# Changing a minibinder against a Streptomyces DUF402 protein

The target is a DUF402 domain-containing protein from Streptomyces.

Target sequence: MTDRPMELRGFAAALAVRLPGTWTSHYHQHAAYPEQFALGNRVWDLGHVHWAVTQFVLRHDAELNGSHGQRLYVIERPLKPGQFLVTPLQPSVEIDYFDDVDEPSGIAVPGDPARAAAAVARRLLPRYQHALAAVRRNSPTARTGQPAPSTRNTLPLADGLPTRPSSGHAPYLR

Starting binder sequence: SAKHQIRETRNTATDILVELGDEIMANPSLSSEEREALADKVRKIVTKKADERVAKIKEAAAQ

The two are predicted to dock like this:
Amino acid sequence: MTDRPMELRGFAAALAVRLPGTWTSHYHQHAAYPEQFALGNRVWDLGHVHWAVTQFVLRHDAELNGSHGQRLYVIERPLKPGQFLVTPLQPSVEIDYFDDVDEPSGIAVPGDPARAAAAVARRLLPRYQHALAAVRRNSPTARTGQPAPSTRNTLPLADGLPTRPSSGHAPYLR
Amino acid sequence: SAKHQIRETRNTATDILVELGDEIMANPSLSSEEREALADKVRKIVTKKADERVAKIKEAAAQ
């Protein structure tokens, strides 16, 4: 551990057990490059992690599932061996629920799981939980105005296209 | 809002890319190496167009 970075599977599991609350880790080896194409709709980050999942061949990734629908996405940091990127996954809700919500940016963390967990808990989870609460406050049950009329689950393709059951939306239950 | 438009742009690009990726993987005439090369070319084209639109959205929002 101290002399070389952990592999992604082990890092994600070690991170999950060190985060506050109850988290489980799910590691996935990609069968082919196009499998990762759906990640552009799944990551909430609009910056560094979105760039990473759209510009690099990942080959594998991990998800952490927490209480209250919290989901984190974990990959090796491109071009920085021994570091990882951690970002929230976007909730699967109507696009209008994101009105006036600042997306929680992902963070780069060191390969030591204890230090990574401290960084995630300090720098990421508060912003993520704040953003997630804001999305929920925009829901029709929390507002006095009319519900958004959209029938889309997210903002997929042009009108009428279904939400795709990609690796990001497929059950990660294994 | 600008963030909403960026999400729309990226979601649309992703849906297009997934559709094209599915077509590449379904083509029995392609070797594994050919599939990966074509997938990379498709990804570069689609993400380049999406990035250009995102840049315009950000520029308009900064004015």

All structures and binding effects described here are computed, and none has been measured.

## D22E

What happens when D22, in the binder's first helix, grows by one carbon? D22E is predicted to leave the stability of the complex about the same. The aspartate only grazes target R164 and the glutamate finds no lasting partner, so little seems to be at stake. The starting design remains the parent sequence.

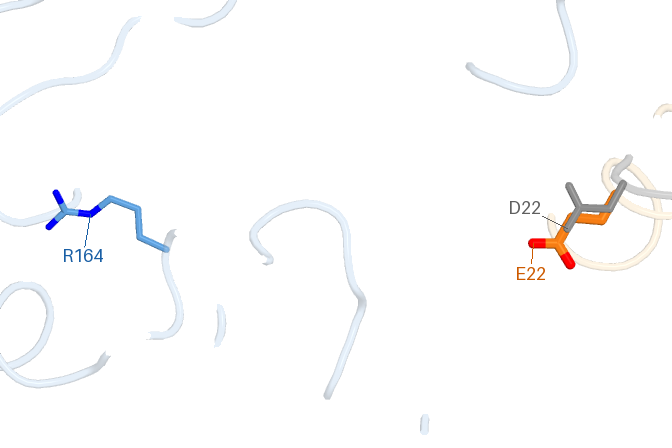
D22E beside target R164, with the old side chain in gray, the new one in orange and target residues in blue. The close-ups each come from a single predicted structure, whose polar contacts are dashed; the discussion ignores those that don't recur across predictions.

## R10Y

How does an aromatic ring fare in place of binder R10, in the first helix? R10Y is predicted to stabilize the complex. The arginine lies against target L46 and H50 and hydrogen bonds to the L46 backbone, while the tyrosine keeps only the H50 contact. A flat, rigid ring may suit the histidine well enough to outweigh the lost bond. This variant becomes the parent sequence.

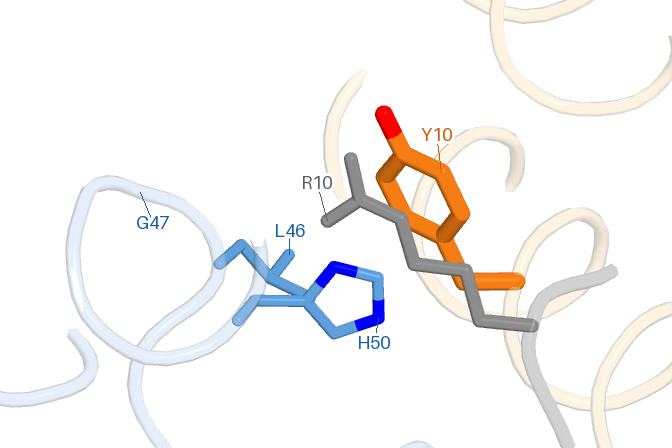
R10Y with target L46, G47 and H50.

## L17V + E36I

What comes of placing a branched hydrophobic residue in each helix? The pair is predicted to destabilize the complex greatly. Binder V17 still meets target F37, as the leucine does. Binder I36, however, cannot reproduce the glutamate's salt bridge to target R59 or its hydrogen bond to the Y33 backbone, and the binder shifts. Losing these polar links is a plausible cause, though the smaller valine may contribute.

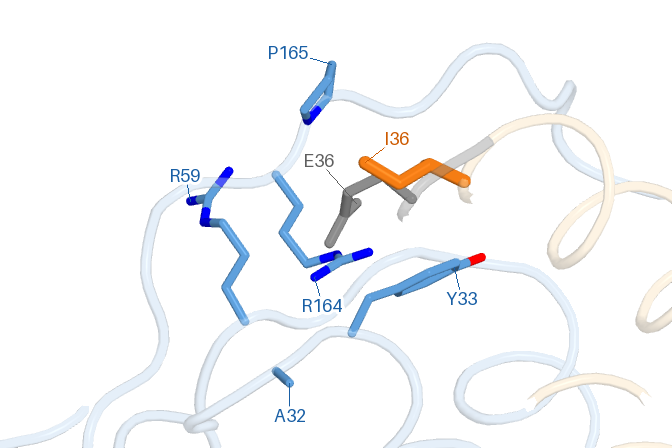
E36I with target A32, Y33 and R59.

## D15E + E36K

What if the binder's D15 is lengthened and the charge of its E36 reversed? Together the changes are predicted to destabilize the complex. Position 15 trades a hydrogen bond to target N41 for contact with L173. K36 loses the links to target Y33 and R59, and may be repelled by that arginine. Neither change is tested alone, so their shares are unknown.

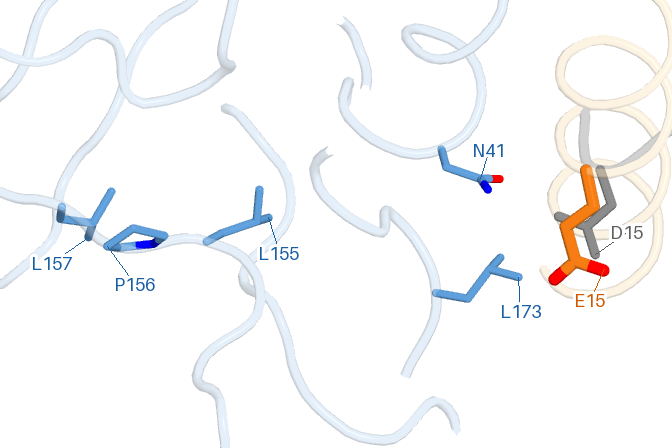
D15E with target N41, L157 and L173.

## G21T + R43K

How does the binder respond to threonine at 21 and lysine at 43? A large destabilization is predicted. T21 fits against target P34 and F37, which the glycine scarcely reaches. In the second helix, K43 stays on target F37 but lacks the arginine's hydrogen bonds to Y33 and Q55. Binder M25 and A39 also lose contacts. Missing hydrogen bonds, crowding at 21 or both could be responsible.

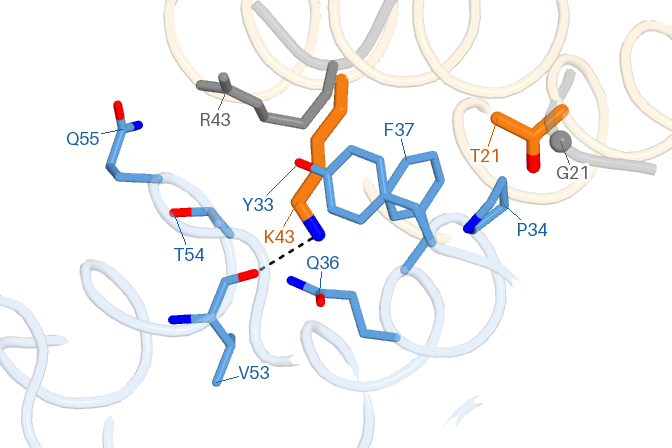
G21T + R43K with target Y33, P34, F37 and Q55.

## D40T

Does it matter whether binder position 40, in the second helix, is charged? D40T has essentially no predicted effect on stability. Both side chains merely brush target Y33, which suggests a peripheral position. The parent sequence still carries only R10Y.

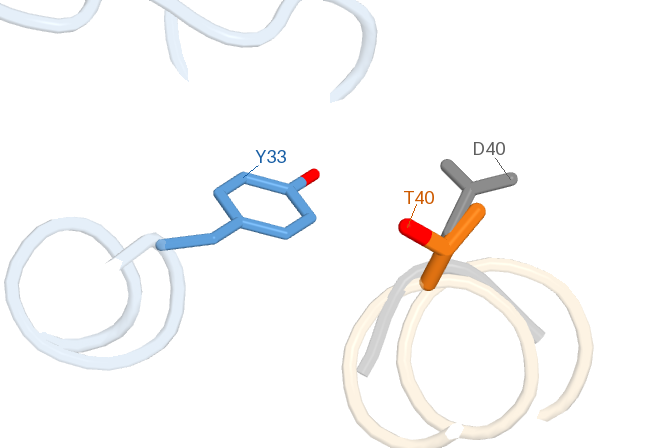
D40T beside target Y33.

## E8D

What does shortening E8, early in the binder's first helix, do? Predicted stability holds about level. Neither acid makes sustained contact with the target, and a new contact between binder R7 and target W44 brings no evident benefit. The change is not carried forward.

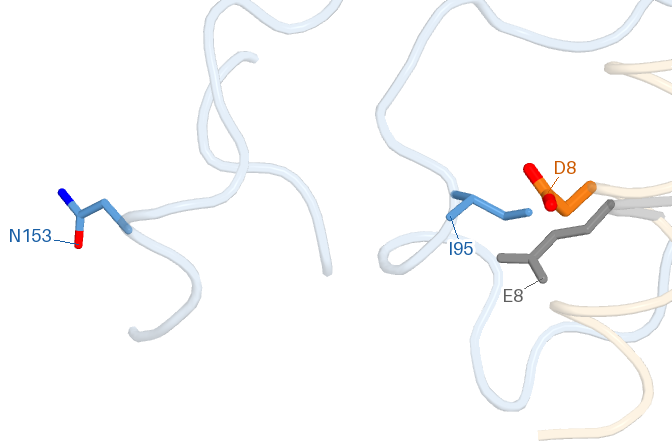
E8D with target I95 and N153.

## Y10N

How does a small amide compare with the ring at binder position 10? Y10N is predicted to destabilize the complex strongly. The asparagine still touches target H50, but the binder moves, its R7 leaves target L46, and its R43 loses the hydrogen bond to Q55. Since arginine also does less well than tyrosine here, a broad aromatic face seems to matter more than simply reaching H50.

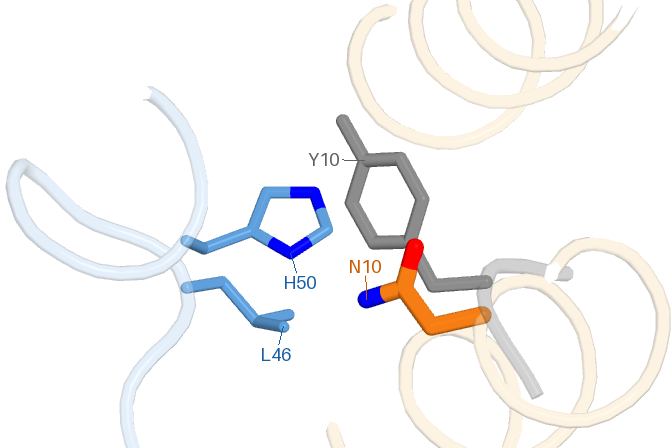
Y10N with target L46 and H50.

## R7Q + I16V

What follows from trimming two side chains in the first helix? The complex is predicted to be far less stable. Binder R7 hydrogen bonds to the backbone of target V43 and W44 and rests on L46, whereas Q7 only skims L46 and Q90, and the binder changes position. Neither residue at 16 engages the target steadily, so the arginine is the likelier loss, although this variant does not isolate it.

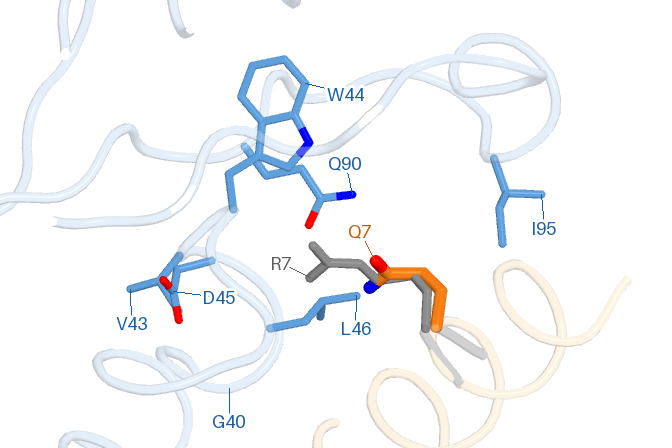
R7Q with target V43, W44, L46 and Q90.

## H4P + T14Y

What is the effect of proline at 4 and tyrosine at 14 in the first helix? This combination is predicted to destabilize the complex severely. In the parent sequence, binder H4 lies on target I95 and T14 nestles against A38, G40 and N41. The variant cannot be placed reliably, so its contacts offer no explanation. In general, proline disrupts helices, and tyrosine needs much more room than threonine.

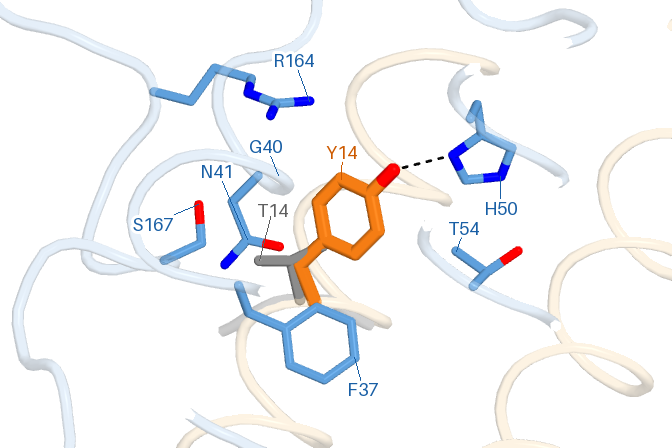
T14Y with target F37, G40, N41 and H50.

## N11Q + G21F

How do larger side chains fare at binder positions 11 and 21? The prediction is again a large destabilization. N11 originally contacts target N41, and G21 sits just off P34 and F37. No dependable binding arrangement emerges for the variant. A phenyl ring might overfill the space beside the glycine, but that is conjecture, and the glutamine cannot be excluded.

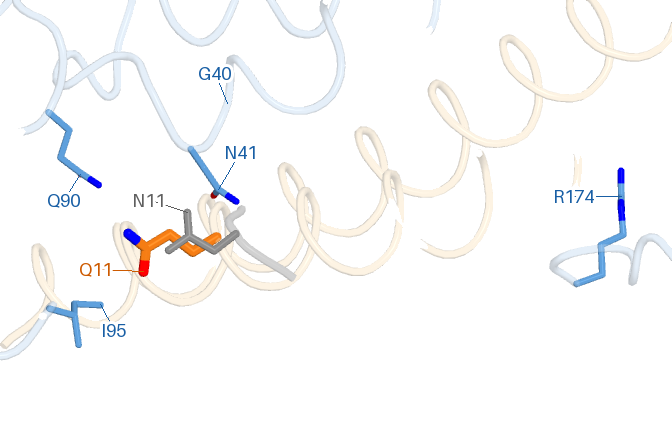
N11Q with target G40, N41 and I95.

## A39F

What happens when the methyl group of binder A39, in the second helix, becomes a benzyl group? A39F is predicted to destabilize the complex sharply. The alanine tucks against target Y33, P34 and F37, while the phenylalanine retains only Y33. The binder is displaced, and even its distant K3 loses a salt bridge to target D102. The site appears too tight for a ring.

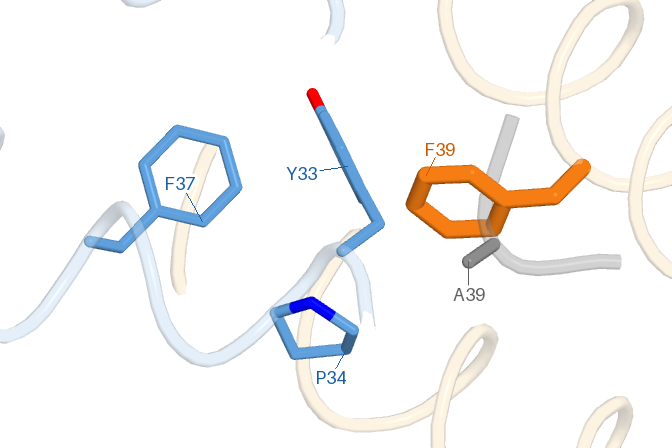
A39F with target Y33, P34 and F37.

## D15R

What does reversing the charge at binder position 15 do? The complex is predicted to be about as stable as before. The aspartate's hydrogen bond to target N41 gives way to a glancing contact, so that bond appears dispensable. The parent sequence keeps D15.

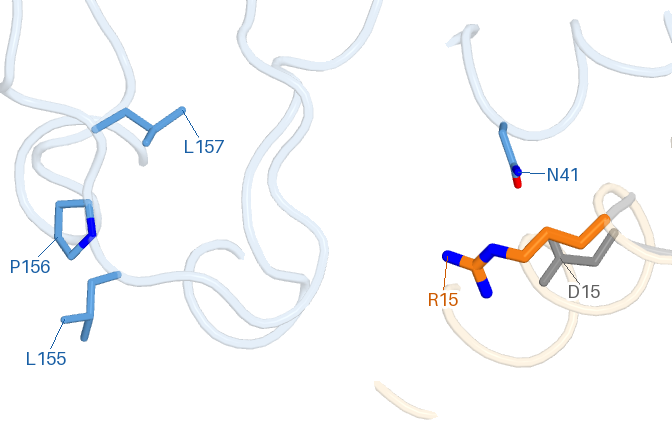
D15R with target N41, L155 and L157.

## R7W + D15W

How are two tryptophans in the first helix received? They are predicted to destabilize the complex substantially. Binder W7 keeps the contact with target L46 but loses the backbone hydrogen bonds to V43 and W44. W15 leaves target N41 for L157 and P162, and the binder shifts. Because position 15 tolerates arginine, suspicion falls more on position 7, though tryptophan's bulk could hurt at either.

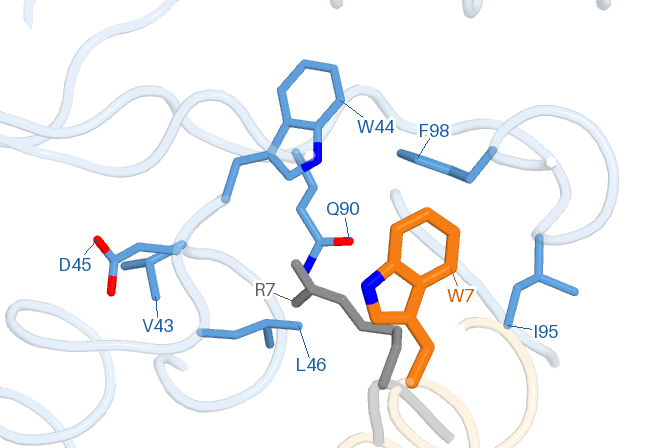
R7W with target V43, W44 and L46.

## N11V + A39G

What results from valine at binder position 11 and glycine at 39? Predicted stability drops steeply. V11 still contacts target N41, but G39 hardly reaches Y33, P34 and F37, and the binder settles differently. Removing the methyl group probably leaves a gap. Both new residues also favor helices less than alanine does, and their effects cannot be separated.

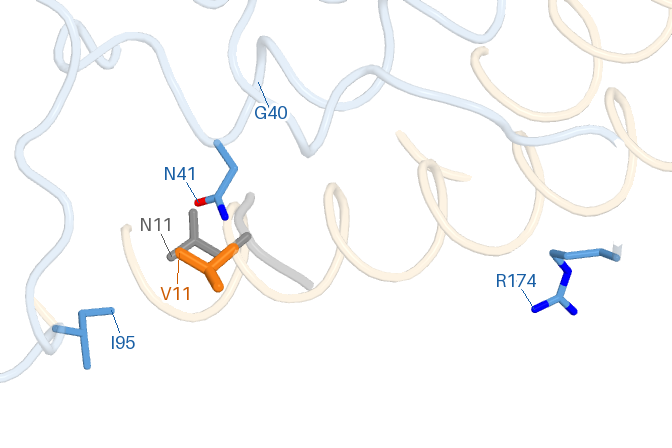
N11V with target G40, N41 and I95.

## E8L + N11R

What do leucine and arginine do about one turn apart in the first helix? The pair is predicted to stabilize the complex. Binder L8 reaches target I95, where the glutamate has no steady contact, and R11 adds I95 while keeping N41. Binder R7 gives up its bond to the target W44 backbone and lies on I95 and F98, and H4 gains D96. Covering the hydrophobic I95 may explain the gain, though neither change can be credited alone. Both join R10Y in the new parent sequence.

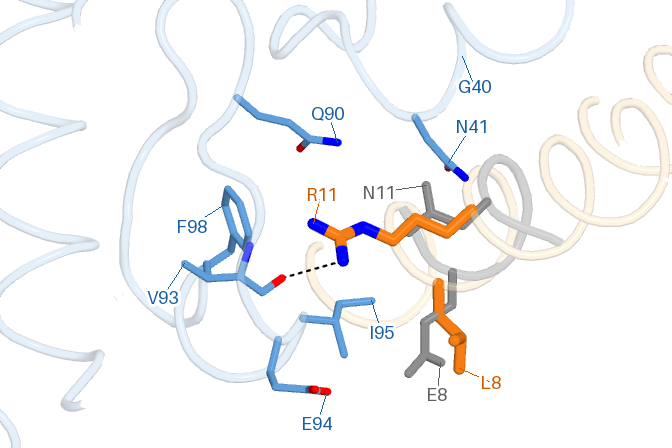
E8L + N11R with target N41, I95 and F98.

## T14L

How does leucine compare with threonine at binder position 14? T14L is predicted to destabilize the complex. The leucine keeps target G40 and N41 but exchanges A38 for T54. Despite new hydrogen bonds elsewhere, binder E36 loses its bond to the target Y33 backbone and A39 loses P34. A compact side chain may seat better against this target helix. T14 is retained.

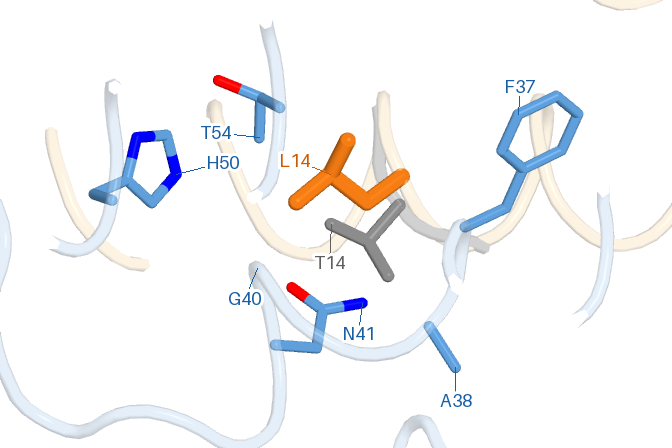
T14L with target A38, G40, N41 and T54.

## R7L + T14N

What if binder position 7 becomes hydrophobic and position 14 an amide? A major destabilization is predicted. L7 preserves the contacts with target I95 and F98 but forfeits the salt bridge that R7 now makes with E103. N14 gains a hydrogen bond to the target G40 backbone and loses A38. The binder shifts, and its H4 no longer bonds to target D99. Either change could be responsible, and neither is kept.

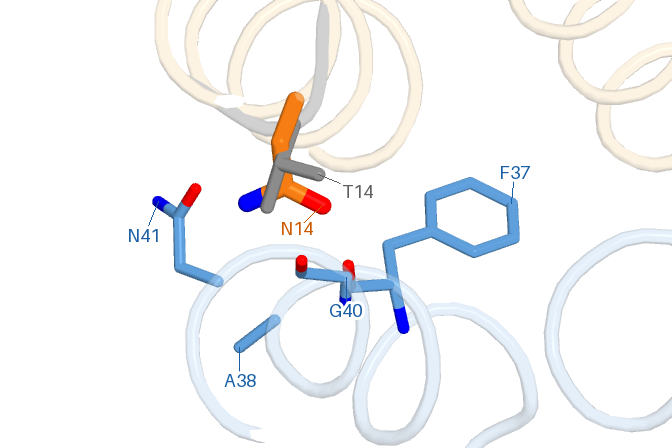
R7L + T14N, showing T14N with target F37, A38, G40 and N41.

## The resulting binder

The best design carries E8L + R10Y + N11R. It is predicted to form a far more stable complex than the starting design, with a confidently modelled interface.

Final binder sequence: SAKHQIRLTYRTATDILVELGDEIMANPSLSSEEREALADKVRKIVTKKADERVAKIKEAAAQ

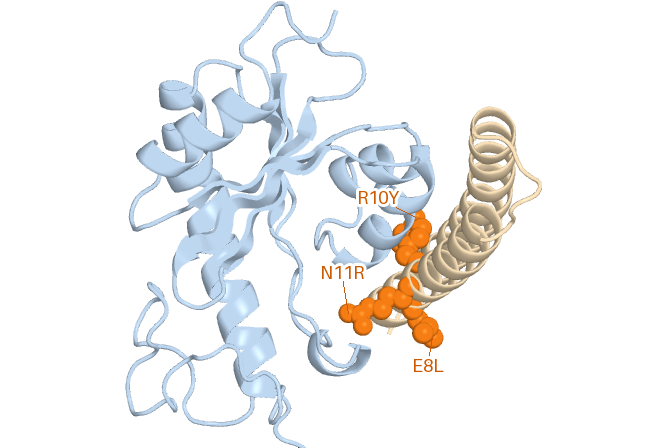
The final complex, with the target in pale blue, the binder in pale orange and the side chains that differ from the start as orange spheres.

## What this target wants from a binder

Along the binder's first helix, the predictions favor an aromatic ring at 10 against target H50, and L8 with R11 covering target I95. Nearby, binder K3 and R7 pair with target E103, and H4 bonds to D99. Position 14 does best with compact threonine against target A38, G40 and N41. Binder L17, V18 and M25 supply hydrophobic contact along target A32 to A38, although none is tested alone.

In the second helix, the predictions favor alanine at 39 against target Y33, P34 and F37, flanked by E36 for target R59 and R43 for Y33 and Q55. Binder positions 15, 22 and 40 each tolerate a single change and seem less demanding.

The clearest things to avoid are a small amide at 10, leucine at 14 and a bulky ring at 39. Replacing R7, G21, E36 or R43 is also predicted to destabilize the complex in every variant that does so, but that evidence comes only from paired changes.